# A minibinder against a Bacillus MmcQ/YjbR family protein

The binder covers a surface where a short helical stretch bearing a tryptophan meets several strands and a tyrosine-containing loop, with basic side chains alongside. This surface belongs to an MmcQ/YjbR family DNA-binding protein from Bacillus, and the binder is a helical design of 63 residues. All structures here are predicted, and the binding outcomes are computed from their interfaces rather than measured.

Target sequence: MNLVGKYSWLVDSIHSYKGAVCEWKAEWEADRFLIANKMFGMLGHNKEGEEIITLKCRPDQNEEYQNMYSHITPGYYMNKTHWISIQLEHSDAPKEFILSCLKDSYDLVYKALPKKVKIEIEKYPVNDE

Starting binder: QSESEEHYEKAVMKFFKALYELIKSGDTEGAKELLSQYTDDELYMMKSIQKDVIERLEKEEEQ

In silico complex, binder last:
Amino acid sequence: MNLVGKYSWLVDSIHSYKGAVCEWKAEWEADRFLIANKMFGMLGHNKEGEEIITLKCRPDQNEEYQNMYSHITPGYYMNKTHWISIQLEHSDAPKEFILSCLKDSYDLVYKALPKKVKIEIEKYPVNDE
Amino acid sequence: QSESEEHYEKAVMKFFKALYELIKSGDTEGAKELLSQYTDDELYMMKSIQKDVIERLEKEEEQ
Repeated sequence: MNLVGKYSWLVDSIHSYKGAVCEWKAEWEADRFLIANKMFGMLGHNKEGEEIITLKCRPDQNEEYQNMYSHITPGYYMNKTHWISIQLEHSDAPKEFILSCLKDSYDLVYKALPKKVKIEIEKYPVNDE
Repeated sequence: QSESEEHYEKAVMKFFKALYELIKSGDTEGAKELLSQYTDDELYMMKSIQKDVIERLEKEEEQ
């Protein structure tokens, strides 16, 4: 199953994020979204076989989002305070909301990068060719 | 589906065995190279999976 193609509306959006890449990891049978070798998303399956995107989230928003949407749960095998998992197929969370969570995850991880690393990323504008 | 979970667990146990053997032999460069293949969040995930495996095995020993 090629989740990158199935969820291109989600995956293609990261091309507008400075320095972001999507890389397959066979051990997890999942695609990782990375910035400067730090993960801000993982596109794969949970143990029930449901298709999920796992994203970094502020602790105060984490609980709120899980209360708002039944398809948002604590991050699958991740730190449950800082990560959420969103079921993608037949999700009760709108696509626009999921995209906003993706952007927020990128921003959280980017903001936490060392200043030197941020400067290096900023030298090379978004590469969307 | 349970085969996907077994795949994750097998990969994680293989990782920890390899890391242990590198450390035991004093091969610090090999250990660094192995660790460099994973993000910090992936290392967290592997520890979580390992805990689940260990807890399951401990319950099986009680039978």

The binder's first helix lies against target residues A26 to E29. The end of its second helix and the following loop meet target K25, while its third helix runs from target K38 and R32 across W28 to Y77, M78 and N79. Mutations always refer to the binder, and each mutant is compared with the parent sequence, the best design up to that point.

## 1. E42I

E42I is expected to be a much weaker binder than the parent sequence. Binder E42, in the third helix, forms salt bridges with target K25 and R32, hydrogen-bonds to W28, and packs against W28 and R32. Isoleucine can supply neither the charge nor the hydrogen bond, which probably explains why the mutant cannot be placed reliably on the target.

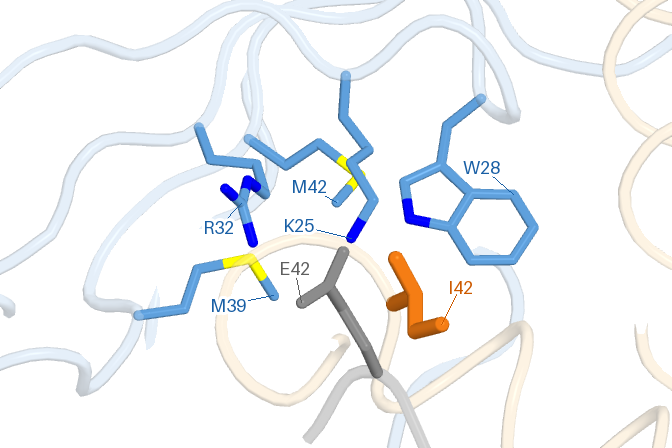
E42I overlaid on the parent pose near target K25, W28 and R32, with the old side chain gray, the new one orange and target residues blue. Each close-up shows one of several predicted models, with close polar atoms joined by dashes; some don't hold up in repeat predictions, and the text doesn't count them.

## 2. Q1N

Q1N scores level with the parent sequence. The N-terminal glutamine only grazes target E48, whereas the asparagine makes a backbone-to-backbone hydrogen bond with target K47. Binder D41 also gains a hydrogen bond to target W83, but these additions bring no net benefit, and Q1 stays.

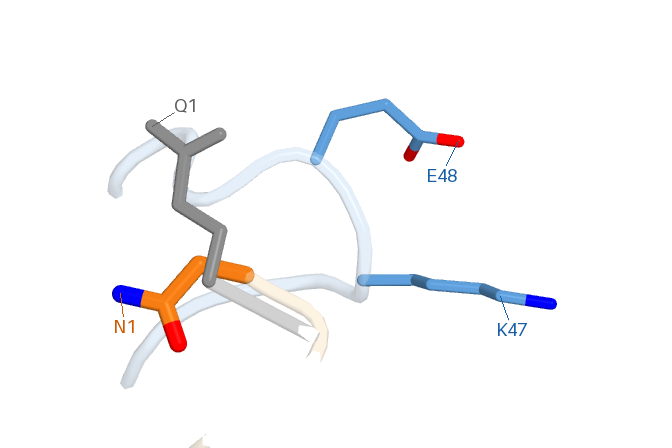
Q1N beside target K47 and E48.

## 3. V12L + E42L + D52I

This combination is predicted to impair binding severely, and no dependable complex emerges. In the parent, binder V12 packs against target W28 and binder D52 hydrogen-bonds to target Y77. The individual effects cannot be separated, although leucine at 42 removes the same carboxylate as E42I and could be enough on its own.

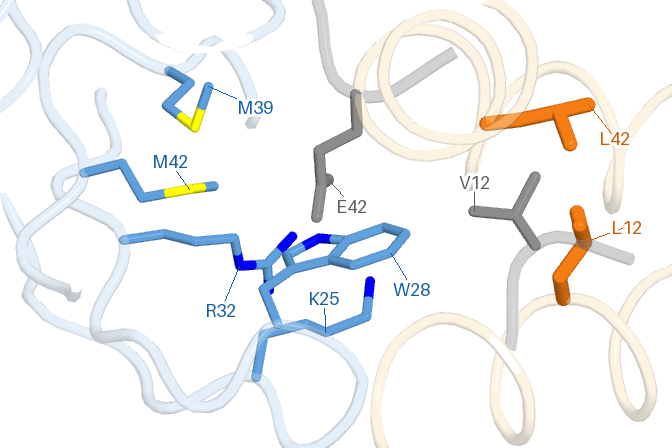
V12L and E42L on the parent pose, near target K25, W28 and R32.

## 4. Y38L

Y38L is predicted to weaken binding. From the loop before the third helix, binder Y38 lies against target K25 and W28 and hydrogen-bonds to E27, while leucine only brushes K25. New packing elsewhere, of binder A11 and I49 on target W28 and binder S48 on target Y77, apparently fails to make up for the ring.

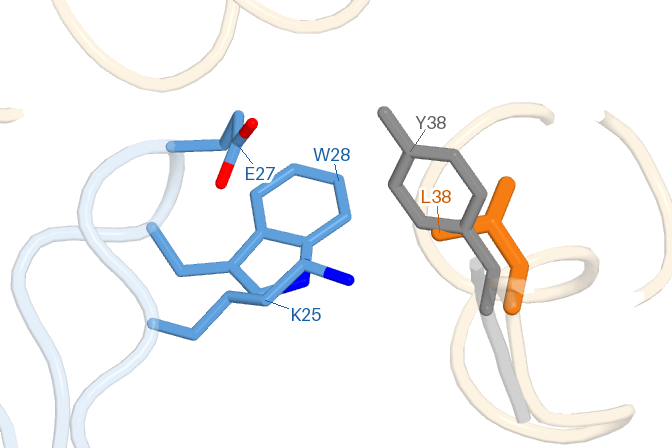
Y38L with target K25, E27 and W28.

## 5. Y38D

Y38D scores far below the parent sequence, and its position on the target becomes uncertain. Aspartate offers little surface to replace the tyrosine's packing on target K25 and W28. It also brings a negative charge toward target E27, which may be why it fares worse than leucine.

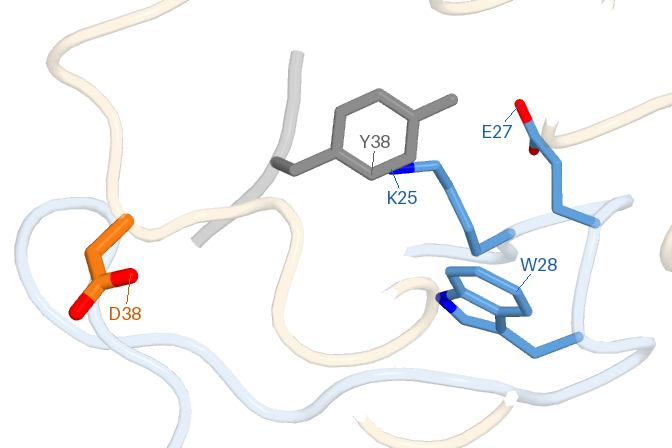
Y38D on the parent pose, with target K25, E27 and W28.

## 6. Y38K + E42Y + D52L

With these mutations, the design is expected to be a far weaker binder. The ring at 38, the carboxylate at 42 and the aspartate that hydrogen-bonds to target Y77 all go at once, and no reliable pose remains. Positions 38 and 42 are each sensitive alone, so the result says little about D52L.

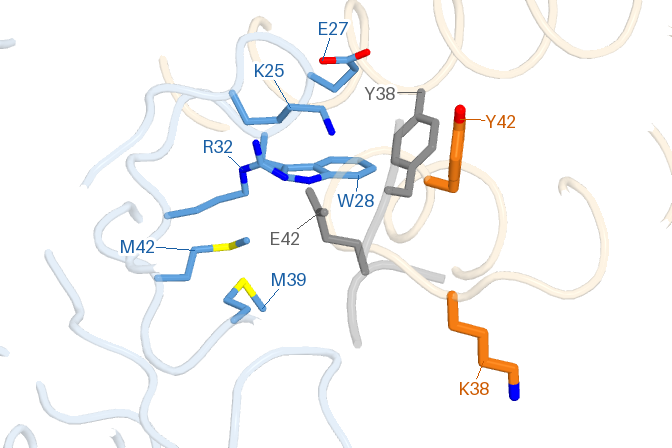
Y38K and E42Y on the parent pose, near target K25, E27, W28 and R32.

## 7. D52E

D52E is predicted to leave binding essentially unchanged. The longer acid keeps the hydrogen bond to target Y77 and adds packing against it, while binder H7 moves its hydrogen bond from the backbone of target A26 to that of W28. Either length of acid seems to fit, and D52 is retained.

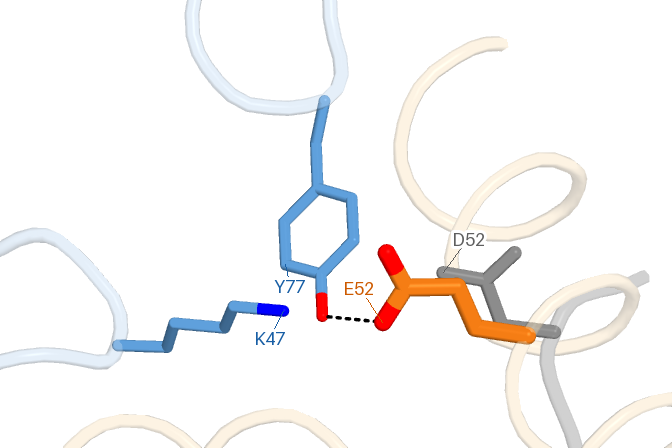
D52E beside target K47 and Y77.

## 8. Q37Y + E42K + I49F

This mutant scores far below the parent sequence and has no trustworthy placement. In the parent, the backbone of binder Q37 hydrogen-bonds to target K25, and binder I49 rests on target Y77. Lysine at 42 would put a positive charge beside target K25 and R32, making it the likeliest cause, though the new aromatic residues may contribute.

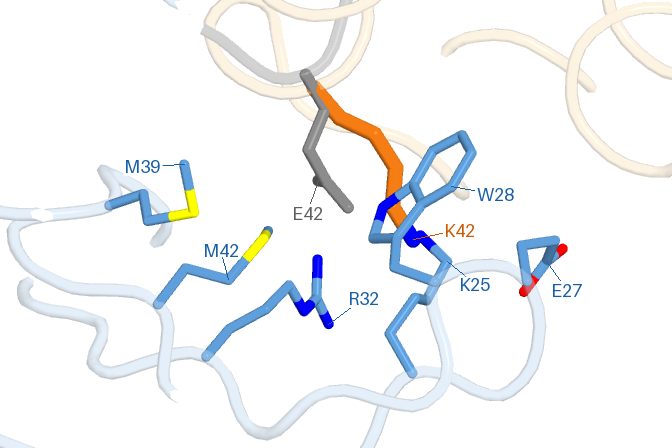
E42K on the parent pose, near target K25, W28 and R32.

## 9. H7S + T39H + E42R

Together these mutations are predicted to weaken binding drastically. Binder H7 normally hydrogen-bonds to the backbone of target A26 and packs on E29, whereas binder T39 only skims target R32, L34, N37 and M39. With no credible complex to inspect, charge reversal at 42 is again a plausible but unisolated explanation.

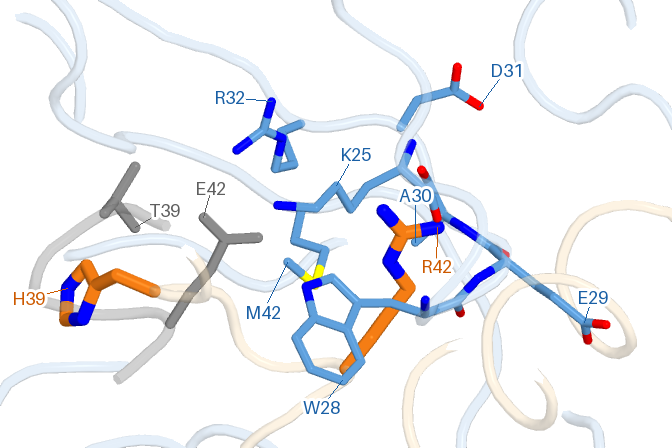
T39H and E42R on the parent pose, near target K25, W28 and R32.

## 10. D40Q

D40Q scores about the same as the parent sequence and is not kept. Binder D40, at the start of the third helix, pairs with target K38, while glutamine finds no lasting partner. This salt bridge appears dispensable, as solvent-exposed ion pairs often are.

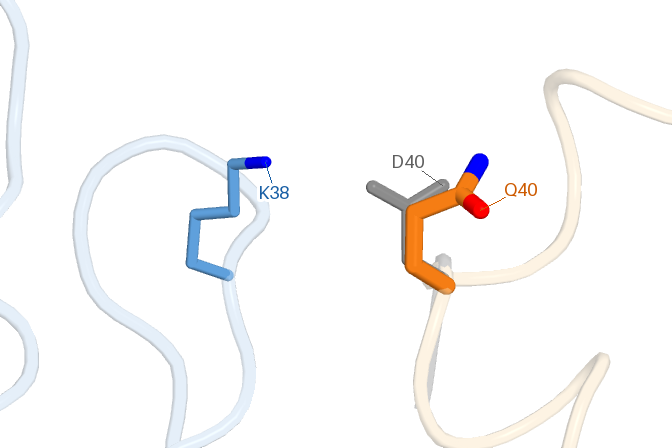
D40Q with target K38.

## 11. F16L

F16L is predicted to improve binding and becomes the parent sequence. Neither side chain makes a persistent target contact from this spot in the first helix. Elsewhere, binder S4 gains a hydrogen bond to the backbone of target K47, and binder H7 trades its bond to the A26 backbone for one to the W28 backbone, also packing on W28. Binder V12 loses its packing on target W28, and binder Y38 its bond to target E27.

These exchanges do not clearly explain the gain. The smaller leucine may change how the binder's helices settle together.

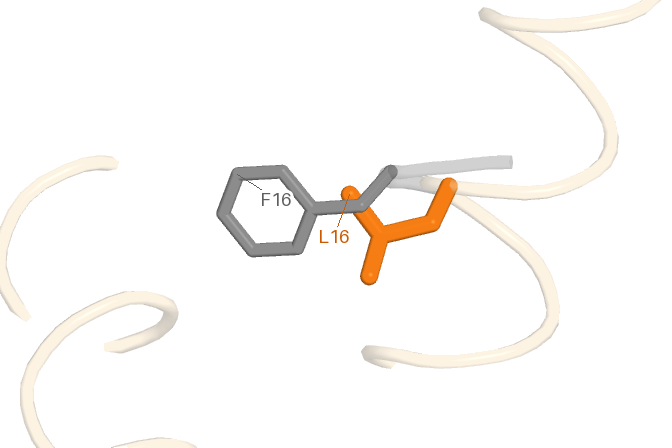
F16L, with no target residue close enough to draw.

## 12. M46L

M46L is predicted to make no appreciable difference to binding, so methionine stays. Both side chains pack on target W28 from the third helix, suggesting that either hydrophobic shape serves. Binder E42 gains packing on target K25, while binder S48 loses a hydrogen bond to the backbone of target Y77.

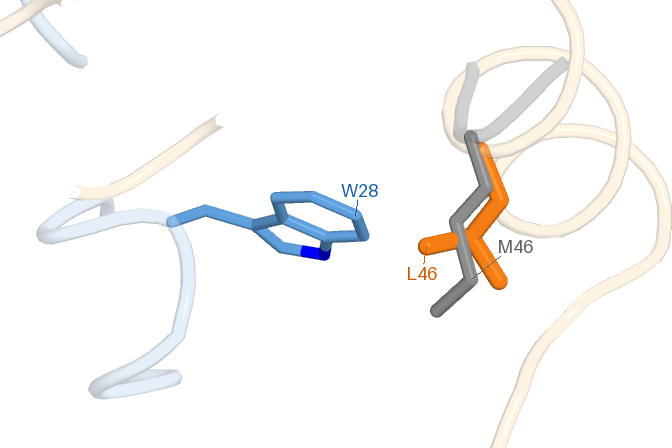
M46L against target W28.

## 13. D52V

D52V scores on a par with the parent sequence and is not adopted. Valine keeps the aspartate's packing on target Y77 but cannot make its hydrogen bond, and binder S4 loses its bond to the target K47 backbone. Taken with D52E, this suggests that position 52 needs neither a particular length nor a charge.

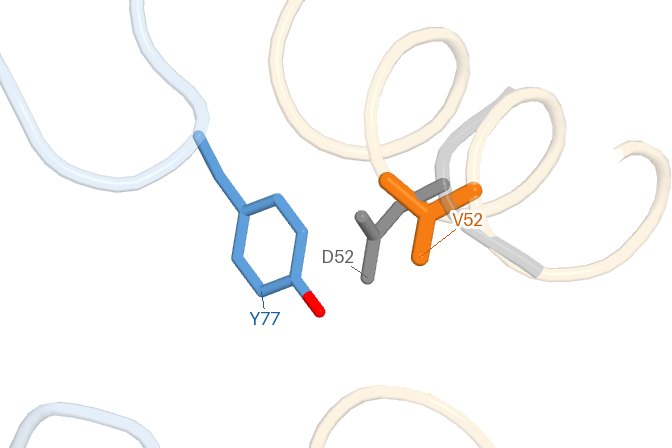
D52V against target Y77.

## 14. Y8Q

Y8Q is expected to be a stronger binder and is carried forward. Binder Y8, in the first helix, packs on target W28, Y76 and Y77 and hydrogen-bonds to the backbone of target H45. Glutamine keeps the packing on W28 and Y76 and hydrogen-bonds to Y76 instead.

The contacts of binder V12, Y38 and H7 lost with F16L return, and those gained then by S4 and H7 disappear. A slimmer, more flexible side chain may sit more easily among the target's rings.

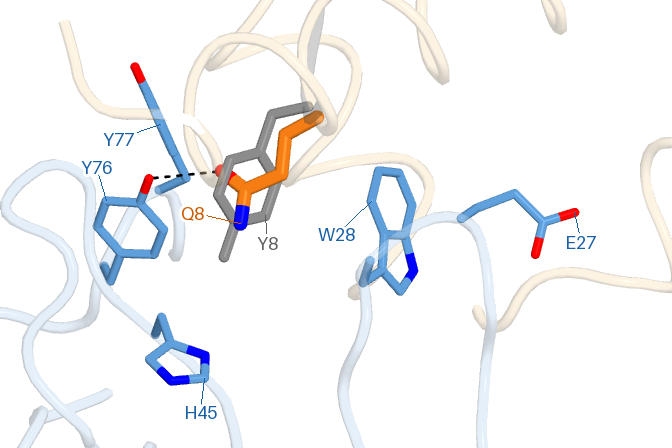
Y8Q among target W28, H45, Y76 and Y77.

## 15. Q8M + A11S + M46I

This set is predicted to strengthen binding, and the mutant becomes the parent sequence. Methionine at 8 gives up the hydrogen bond to target Y76 but packs on W28, Y76 and Y77, consistent with a flexible chain suiting this site. Serine at 11 preserves alanine's packing on target E27 and adds a hydrogen bond to its backbone. Isoleucine at 46 still rests on target W28.

Binder E5 now hydrogen-bonds to target Y76 and packs on Y77, and binder D41 bonds to target W83, while binder Y38 loses its bond to target E27. No single mutation can be given the credit.

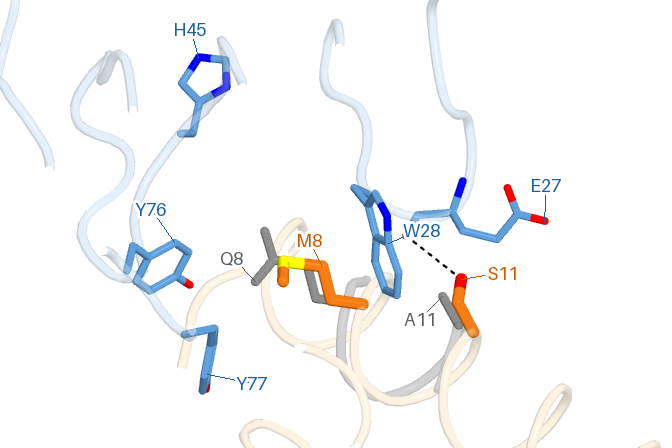
Q8M and A11S near target E27, W28, Y76 and Y77.

## 16. S48Q

S48Q is predicted to be neutral for binding, and serine stays. Glutamine keeps the packing on target Y77 but loses the serine's hydrogen bond to that residue's backbone. The bond from binder D41 to target W83 also goes, so neither seems essential.

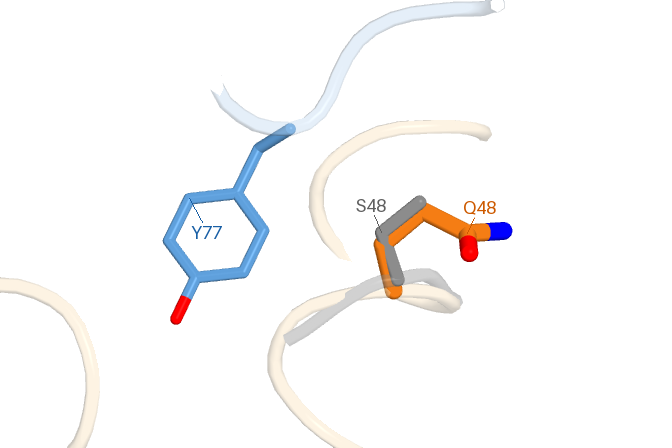
S48Q beside target Y77.

## 17. E5D + E9Q + S48Q

This mutant also scores about level with the parent sequence, which is retained. Aspartate at 5 keeps the hydrogen bonds to target Y76 and Y77 and the packing on K47, losing its packing on Y77 but forming a salt bridge with K47. Position 9 goes from no regular contact to grazing target K47 and Y77, and S48Q behaves as before. Binder D52 pairs with target K47 too, yet the added ion pairs yield no net gain.

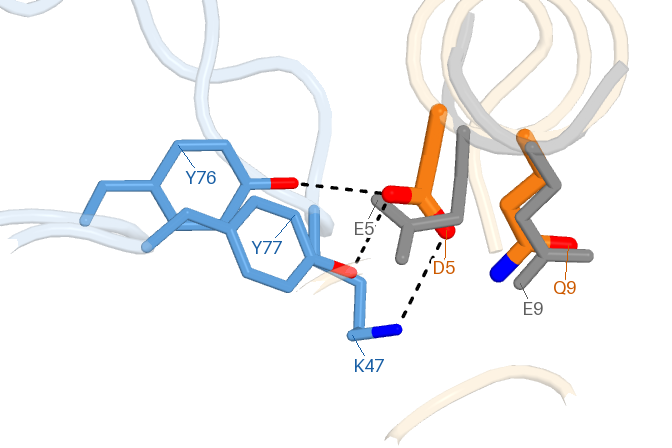
E5D and E9Q near target K47, Y76 and Y77.

## 18. R56Q

R56Q leaves predicted binding much as it was and is set aside. Neither residue engages the target consistently from this far along the third helix. Binder D52 again forms a salt bridge with target K47, without evident benefit.

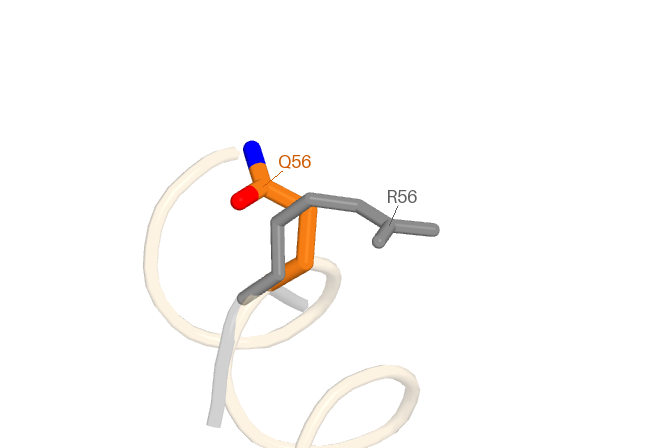
R56Q, with no target residue within drawing range.

## 19. E42Q + Y44A + M45I

These mutations are predicted to impair binding greatly, leaving the pose unresolved. Glutamine keeps the shape of binder E42 but lacks its charge. Alanine removes the ring that lies on target M78 and N79, and branched isoleucine replaces a methionine that reaches target W28, M42, Y77 and M78. Any of these changes could contribute.

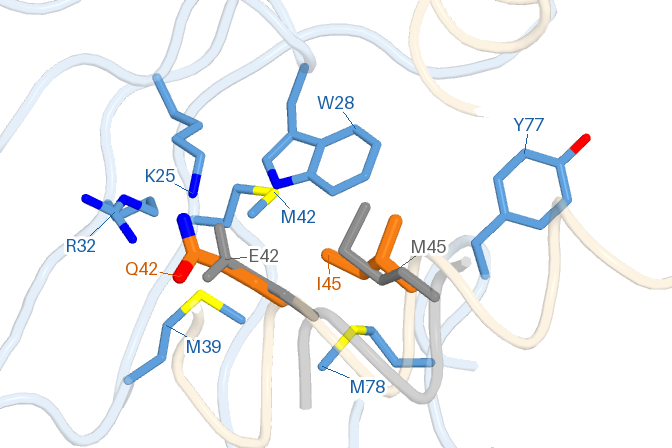
E42Q and M45I on the parent pose, near target K25, W28, R32, Y77 and M78.

## The best design and what the target favors

The best design is mutant 15, which differs from the start by Y8M + A11S + F16L + M46I. It scores far above the starting binder, and its interface is predicted with confidence.

Final binder: QSESEEHMEKSVMKFLKALYELIKSGDTEGAKELLSQYTDDELYMIKSIQKDVIERLEKEEEQ

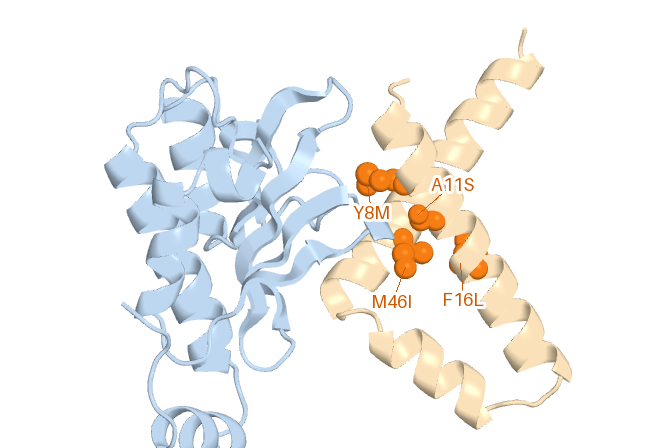
The final complex, with the target pale blue, the binder pale orange and side chains that differ from the start as orange spheres.

The predictions favor a binder built around target W28. Glutamate at binder position 42 hydrogen-bonds to that tryptophan while pairing with target K25 and R32. Every mutant lacking it scores far lower, although only E42I tests the position alone. Position 38 favors tyrosine, probably for its packing on target K25 and W28, since its hydrogen bond to E27 comes and goes as designs improve.

Binder M8, V12, M45 and I46 complete the hydrophobic cover on target W28, and Y44, M45 and I49 extend it over target Y77 to N79, though V12, Y44, M45 and I49 are never varied alone. The models prefer a slender, flexible side chain at 8 and leucine over phenylalanine at 16, away from the interface. Serine at 11, able to bond to the target backbone, is part of the best combination.

Positions 1, 40, 48, 52 and 56 tolerate the single substitutions tried, and extra salt bridges to target K47 offer no predicted advantage. The changes to avoid are removing or reversing the charge at 42 and giving up the ring at 38, especially for an acid.